The target is a TonB C-terminal domain-containing protein from Pasteurella, and the sequence used here may be just one domain of it. The site is a mostly helical surface with some adjoining loop, and the binder is an antibody Fv. None of this comes from experiments: the structures and the effects on binding are all computational predictions.

Target sequence: MKPLKLLFCLLLTSCTIKETAYSPIKDNHSPPIYSGCEQYGKEQLKRCFQTKISQHIYKYSDTLKSYASDKEEPIKITVFFNIEKTGIVKITSVKPEIMKQDIVDILKRLPPIKPAMNNNKPVTAEFRLPIRIQFSK

Starting Fv: VH: EVQLVESGGGLVQPDGSLRLSCAVSGYTLKDNNALNWIRQAPGKGLEWVASVGYPGSNHYNPSVKGRITISRDDSKNTFYLQMNSLRAEDTAVYYCARLNLRLPPRPFDVWGQGTLVTVSS VL: DIQLTQSPSSLSASVGDRVTITCRASQSITFFGVSFLNWYQQKPGKAPKLLIYAAKKLQSGVPSRFSGSGSGTDFTLTISSLQPEDFATYYCQQSYYPPRTFGQGTKVEIK

Folding the sequences together gives this model.
Amino acid sequence: MKPLKLLFCLLLTSCTIKETAYSPIKDNHSPPIYSGCEQYGKEQLKRCFQTKISQHIYKYSDTLKSYASDKEEPIKITVFFNIEKTGIVKITSVKPEIMKQDIVDILKRLPPIKPAMNNNKPVTAEFRLPIRIQFSK
Amino acid sequence: EVQLVESGGGLVQPDGSLRLSCAVSGYTLKDNNALNWIRQAPGKGLEWVASVGYPGSNHYNPSVKGRITISRDDSKNTFYLQMNSLRAEDTAVYYCARLNLRLPPRPFDVWGQGTLVTVSS
Amino acid sequence: DIQLTQSPSSLSASVGDRVTITCRASQSITFFGVSFLNWYQQKPGKAPKLLIYAAKKLQSGVPSRFSGSGSGTDFTLTISSLQPEDFATYYCQQSYYPPRTFGQGTKVEIK
Repeated sequence: MKPLKLLFCLLLTSCTIKETAYSPIKDNHSPPIYSGCEQYGKEQLKRCFQTKISQHIYKYSDTLKSYASDKEEPIKITVFFNIEKTGIVKITSVKPEIMKQDIVDILKRLPPIKPAMNNNKPVTAEFRLPIRIQFSK
Repeated sequence: EVQLVESGGGLVQPDGSLRLSCAVSGYTLKDNNALNWIRQAPGKGLEWVASVGYPGSNHYNPSVKGRITISRDDSKNTFYLQMNSLRAEDTAVYYCARLNLRLPPRPFDVWGQGTLVTVSS
Repeated sequence: DIQLTQSPSSLSASVGDRVTITCRASQSITFFGVSFLNWYQQKPGKAPKLLIYAAKKLQSGVPSRFSGSGSGTDFTLTISSLQPEDFATYYCQQSYYPPRTFGQGTKVEIK
């Protein structure tokens, strides 16, 4: 019984970031920090994290175009991943599974992320990232 | 125009090692194309062996995991298959082939001529 | 792993005959209307050559007597009027989900 921790961006062919759903953080808990986001407060940290992840996905999204429909319907993907105590991102599952290897390859290149903290100790945090891919005609 | 040329095949003893090369001409590898090794034992069908794509995105058939390493040298536009602990069942013609990751069905759209590896006692 | 089963394993036919080869996948390999199934022709002593991609699309330079059809799990390669140069082994192949797999092949012999 784990709460929804953090929900990430919808992805279009021009790679637009959408608002993420956010799980409440317990007392003395801080969110993960993406490299280059250290200077921001908690609200801006979430936005910086979303932006950095989305920019990374956009950079390598060309291989996802092979799943596009001729019907111009967006492809919806949900990526379940952890940010480990070490800051390493581990993919736990991808829905639909057809894209799992592509998503693993895209996210494998992420730099280490400062892990979530609870009482000044690093903790593993779980995430659900919805991605929407819209390809133009 | 685009050509893939395998080399490095030959006769090798069981438990030996061999390095195959695939020289690419007519284009430079981009992230949206992947180089693959596919093998065919004498009188048998085709079996996918390994792929190399973006650095860190190498993939292997479970049947060869732990014995085979695929790599690339972008300065030479060349790809390699390092095979170790070779067994008689590794005897095959080895093809390199381009997987087109941008074309929806991801076909192997360009093939080399193949290089024969024979593992005999 | 997704298994592909071709039928028949071999066949013998005369020049001018209509030839049909089937390929059955152990699970659906169609996603959003795109079938991740490809057909290859391999002549003796030669590398395979891409013939049809996305189940039904002809690769450049492939004669129009070749056609493909099907979706989901059941696919067909048809040669409408067999020619002497069509003596070869034909393989179906899926790129839907790793590992990428091939059918066992269908050998076509000209009488």

Numbering runs sequentially along each chain, with no antibody scheme applied. Binder residues are marked heavy or light, and unmarked ones belong to the target. The site takes in helical residues between D62 and Y67 and between E97 and R109, plus the loop residues S69 and P96. Each variant is built on the best design so far, which I'll call the template, and is compared with it.

The first variant combines heavy N32Y in CDR-H1 with heavy R102T in CDR-H3. The asparagine only grazes T63, while the arginine forms a salt bridge with D62. The calculation favors the pair, and both mutations enter the template. Heavy Y32 has no lasting contact with the target, and heavy T102 rests against D62. Giving up a salt bridge may be affordable because K65 lies close by, so a short neutral side chain could suit this mixed-charge spot better than a long positive one. With two changes at once, though, neither can take the credit.

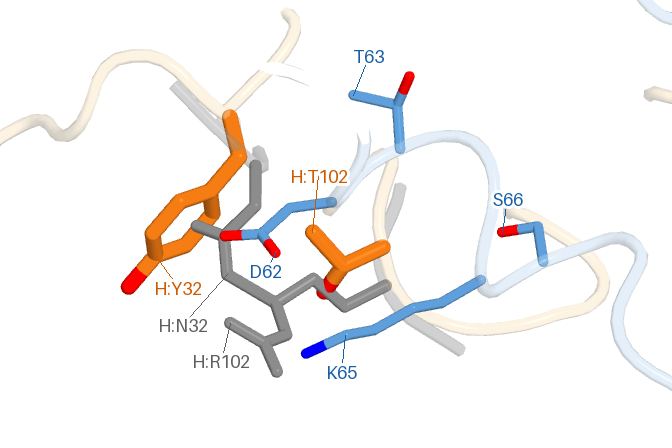
Heavy R102T and N32Y near D62, T63, K65 and S66, with old side chains in gray, new ones in orange and target residues in blue. Throughout, dashed lines are the polar contacts of just the one model drawn; some don't hold up in repeat predictions, and the text doesn't count them.

Next is heavy L101F, in CDR-H3, where the leucine sits against T63 and its backbone hydrogen bonds to S66. The result is far inferior by the score. No reliable binding pose emerges, so there are no new contacts to read. Both side chains are hydrophobic, which points to shape: a rigid ring may not fit where the leucine does.

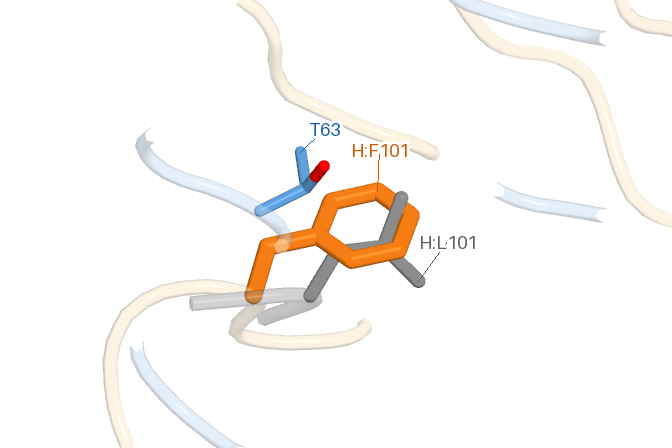
Heavy L101F beside target T63.

In CDR-L3, light Y96R replaces a tyrosine that leans on I98. This is strongly disfavored by the calculation, and the Fv can no longer be placed on the target with confidence. An isoleucine offers nothing to compensate a charge, so arginine is probably a poor neighbor for it.

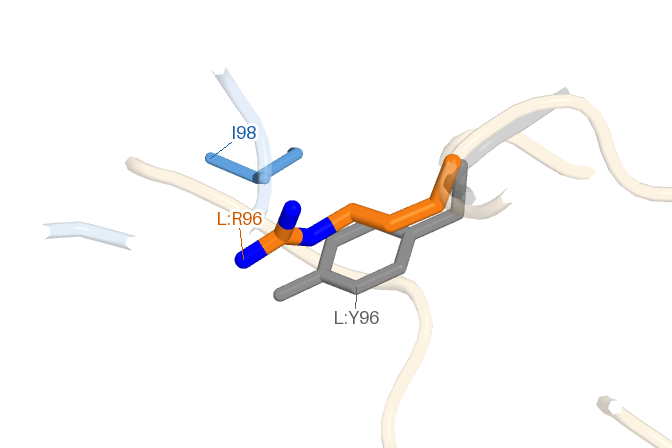
Light Y96R near I98, with the variant laid onto the earlier design's pose.

Heavy P104S changes a CDR-H3 proline that lies against S66. By the score it is about level with the template, so the proline stays. The serine keeps that contact and adds a hydrogen bond to the S66 backbone, while light F36 picks up I98. Perhaps the new bond only offsets the rigidity lost with the proline; either small residue seems acceptable.

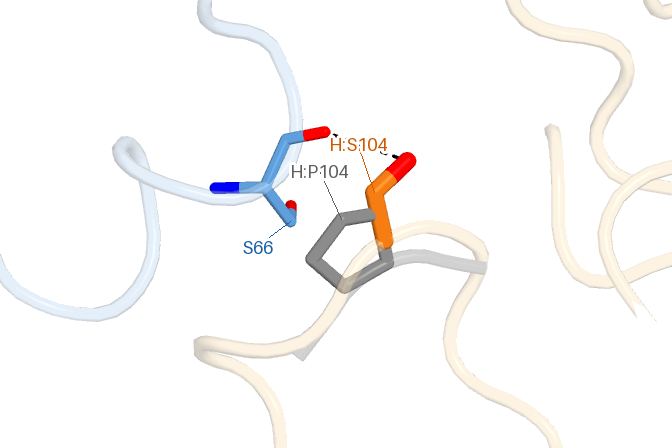
Heavy P104S next to target S66.

Another variant pairs heavy T102R with heavy L103I. The threonine is in contact with D62, and the leucine just brushes S66. The calculation disfavors the combination. The restored arginine touches D62 without re-forming the salt bridge, and its charge comes close to K65. The isoleucine hardly reaches S66, and light F32 gains a contact with S69. Repulsion from K65 would fit both this result and the first variant, but the accompanying isoleucine keeps it from being a clean test.

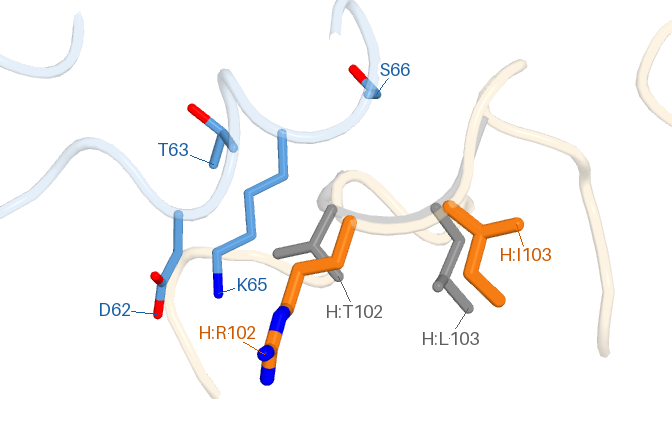
Heavy T102R and L103I with D62, T63, K65 and S66.

Heavy R106Q alters a well-connected CDR-H3 residue. This arginine hydrogen bonds to the T63 backbone and to S66 and Y67, lies against Y67, and forms a salt bridge with D102. The glutamine variant is far inferior by the score and yields no trustworthy model of the complex. Glutamine can hydrogen bond too, but it is shorter and uncharged, so it probably cannot tie the two helical stretches together as the guanidinium group does.

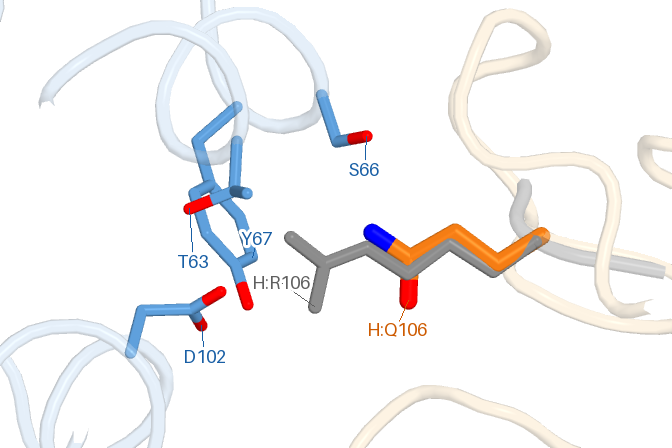
Heavy R106Q among T63, S66, Y67 and D102, with the variant laid onto the earlier design's pose.

Over in CDR-L1, light F32N replaces a phenylalanine that has no consistent contact with the target. It is superior by the score and is carried forward in the template. The asparagine hydrogen bonds to the backbone of Y67. The predicted gain could come from that bond, from removing a bulky hydrophobic ring that has no steady partner, or from both.

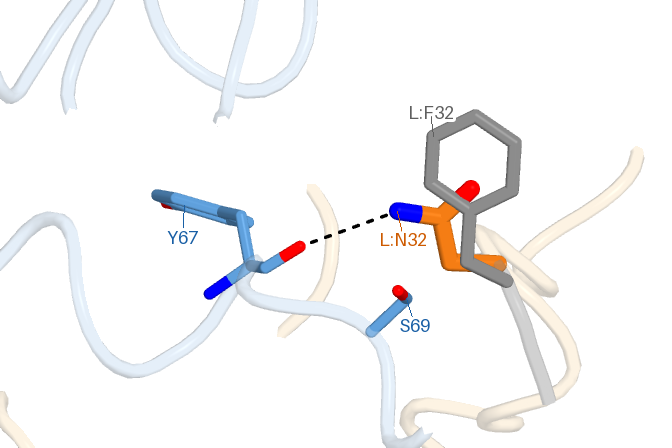
Light F32N near Y67 and S69.

Then come heavy S57T in CDR-H2 and heavy P104R in CDR-H3, made together. The serine contacts D105 and the proline contacts S66. This variant is disfavored by the calculation. The threonine shifts over to K108, and the arginine touches S66 and A68, hydrogen bonds to the backbones of A68 and S69, and forms a salt bridge with D70. Meanwhile heavy T102 loses D62. The new contacts may come at the price of how CDR-H3 is seated, although this variant cannot separate the two mutations.

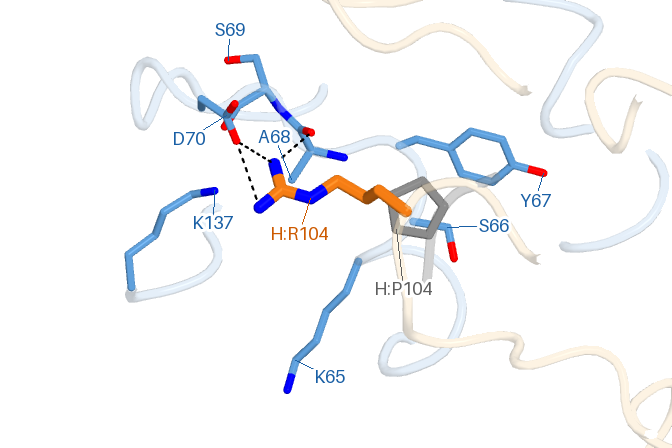
Heavy P104R with the target stretch from K65 to D70, and K137.

Heavy P104R is also tried alone, again replacing the proline that rests on S66. It too comes out inferior by the score. The arginine keeps the S66 contact, bonds to the A68 backbone and pairs with D70, but the backbones of heavy L101 and heavy L103 both lose their hydrogen bonds to S66. Since serine is tolerated here, the proline itself is not essential. More likely a long side chain reaching for D70 pulls the loop out of register, and an exposed salt bridge does not repay that.

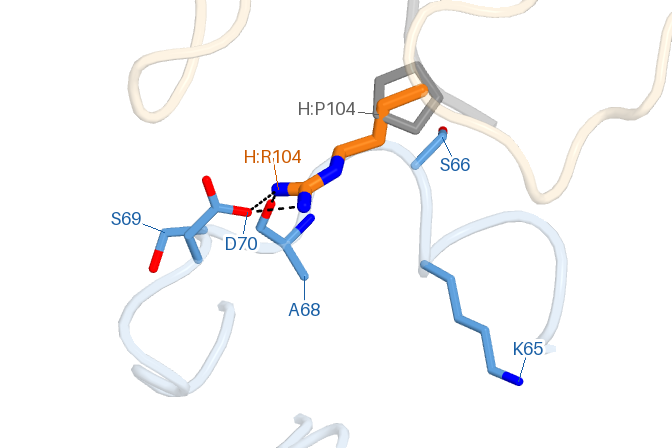
Heavy P104R near K65, S66, A68, S69 and D70.

Light Y96L and light Y97F change adjacent CDR-L3 tyrosines. Both contact I98, and light Y97 also touches E97 and hydrogen bonds to it. The calculation shows no real preference, and the tyrosines are kept. The leucine contacts Y67 and I98, while the phenylalanine holds on to I98 but loses E97. Light F31 also lets go of P96, and light F36 of Y67. Hydrophobic cover over I98 seems to matter more than the hydroxyl groups, though a gain from one mutation could be masking a loss from the other.

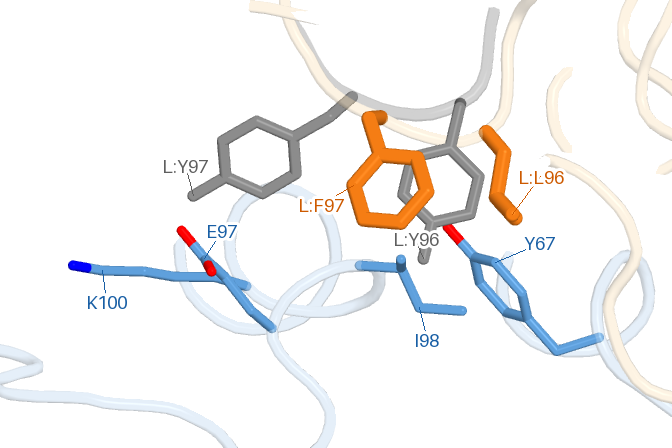
Light Y96L and Y97F with Y67, E97, I98 and K100.

The next pairing is heavy Y54V with heavy L101E. The CDR-H2 tyrosine hydrogen bonds to the backbones of D105 and I106 and lies against D105 and R109; the leucine has its T63 contact and its backbone bond to S66. The calculation disfavors this by a wide margin. Valine still touches D105 and R109 but makes neither hydrogen bond, and glutamate keeps the S66 bond but loses T63. Heavy H59 gains a hydrogen bond to Q101, while heavy L103 loses its own to S66. Either mutation could be responsible, since one removes a polar anchor and the other puts a charge where a hydrophobic side chain sat.

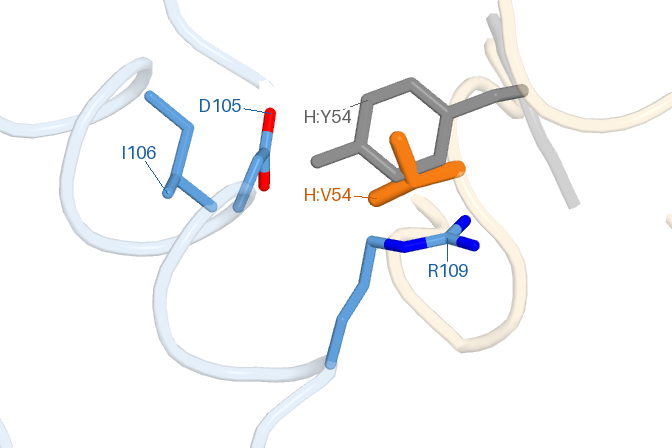
Heavy Y54V near D105, I106 and R109.

Light Y96T puts a threonine in place of the tyrosine on I98. By the score, it is inferior to the template. The threonine still reaches I98, and light F36 gains S66, so the contacts alone do not explain the drop. Read alongside the arginine and leucine variants, it suggests that this position prefers a sizeable, uncharged, largely hydrophobic side chain.

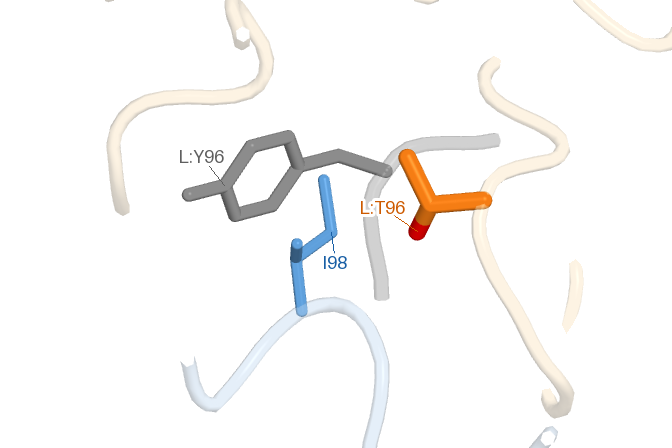
Light Y96T beside target I98.

In CDR-H2, heavy P55V replaces a proline that makes no persistent contact with the target. The mutation is disfavored by the calculation. The valine does engage Y60, D105 and R109, with a backbone hydrogen bond to R109, and heavy Y32 now touches and hydrogen bonds to D62. However, heavy Y54 loses R109, heavy T102 loses D62, and heavy L103 loses its bond to S66. The proline may be shaping the loop so that other residues sit well, a job that needs no direct contact.

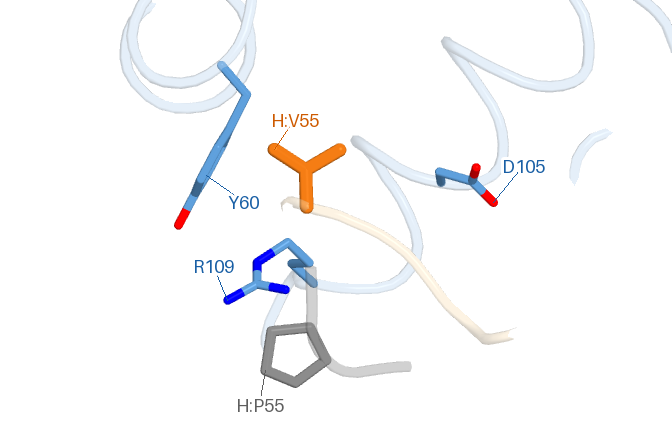
Heavy P55V near Y60, D105 and R109, with the old binder laid onto the new pose.

Heavy P55V is then combined with heavy S57T, changing that same proline along with the serine on D105. The pair is likewise inferior by the score. Valine contacts Y60 and R109, threonine stays on D105, and heavy Y32 touches D62. Once more heavy Y54 loses R109 and heavy L103 loses its S66 bond. The threonine does not rescue the valine, and the repeated shifts fit a structural role for the proline.

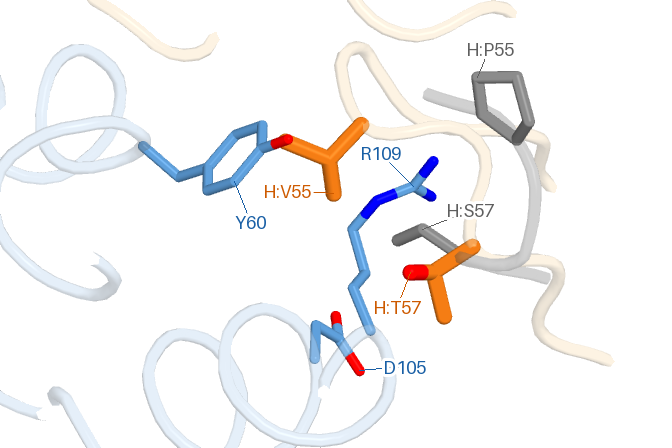
Heavy P55V and S57T near Y60, D105 and R109, with the old binder laid onto the new pose.

Heavy L103R changes a CDR-H3 leucine whose contribution is a backbone hydrogen bond to S66. The calculation rates it about equal to the template, which stays as it is. The arginine only skims S66, and the bond is gone. This side chain appears to matter little, and losing that one bond is probably not enough to explain the poorer results of other variants that lack it.

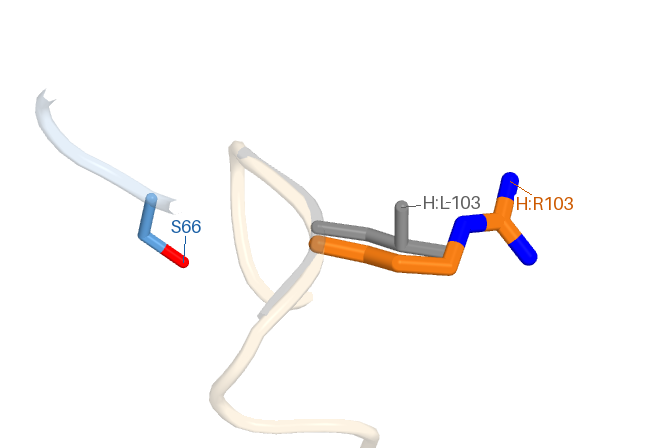
Heavy L103R next to target S66.

Light N32V replaces the asparagine that hydrogen bonds to the Y67 backbone. The score is essentially unchanged, and asparagine is retained. Valine has no such bond and makes only a faint contact with S69. This suggests that the earlier benefit of light F32N owes more to removing the large ring than to adding the hydrogen bond.

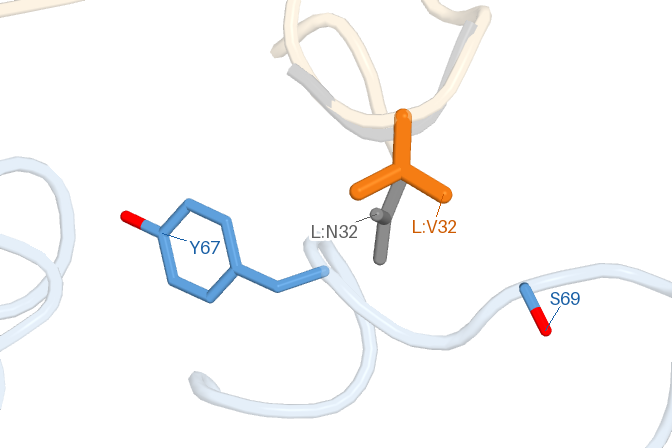
Light N32V near Y67 and S69.

The best design overall carries heavy N32Y, heavy R102T and light F32N. It is far superior to the starting Fv by the score, although its predicted interface is only moderately confident.

Final Fv: VH: EVQLVESGGGLVQPDGSLRLSCAVSGYTLKDYNALNWIRQAPGKGLEWVASVGYPGSNHYNPSVKGRITISRDDSKNTFYLQMNSLRAEDTAVYYCARLNLTLPPRPFDVWGQGTLVTVSS VL: DIQLTQSPSSLSASVGDRVTITCRASQSITFNGVSFLNWYQQKPGKAPKLLIYAAKKLQSGVPSRFSGSGSGTDFTLTISSLQPEDFATYYCQQSYYPPRTFGQGTKVEIK

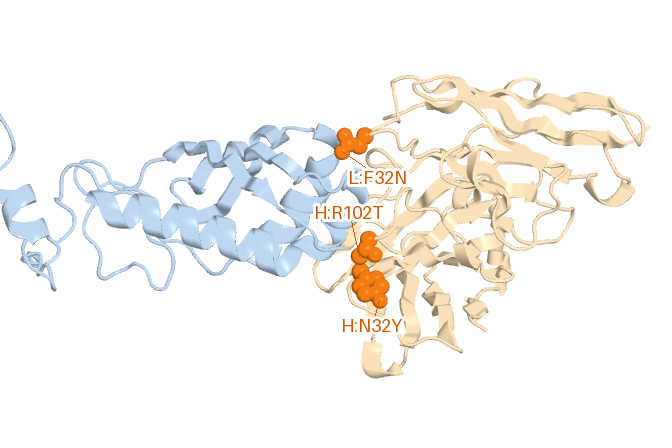
The whole final complex, with the target in pale blue, the binder in pale orange and side chains that differ from the start as orange spheres.

For this target, the predictions favor an arginine at heavy 106 linking T63, S66 and Y67 to D102, and a leucine at heavy 101 against T63. Around them, CDR-H3 does best lying along S66, with proline or serine at heavy 104 and probably a short neutral residue at heavy 102, between D62 and K65. The hydrophobic patch of Y67, P96, I98 and M99 is covered by light F31, F36, Y96 and Y97; light 96 prefers a large nonpolar surface, and light 32 a compact residue such as asparagine or valine. Near D105 and R109, the predictions support keeping heavy P55 and, less directly, heavy Y54 with its bonds to the target backbone.

They argue against phenylalanine at heavy 101, glutamine at heavy 106, a charged or small polar residue at light 96, and possibly a positive charge near K65. Be wary, too, of mutations that reach for new contacts, such as heavy P104R and P55V, when the modelled cost is disturbing those already in place.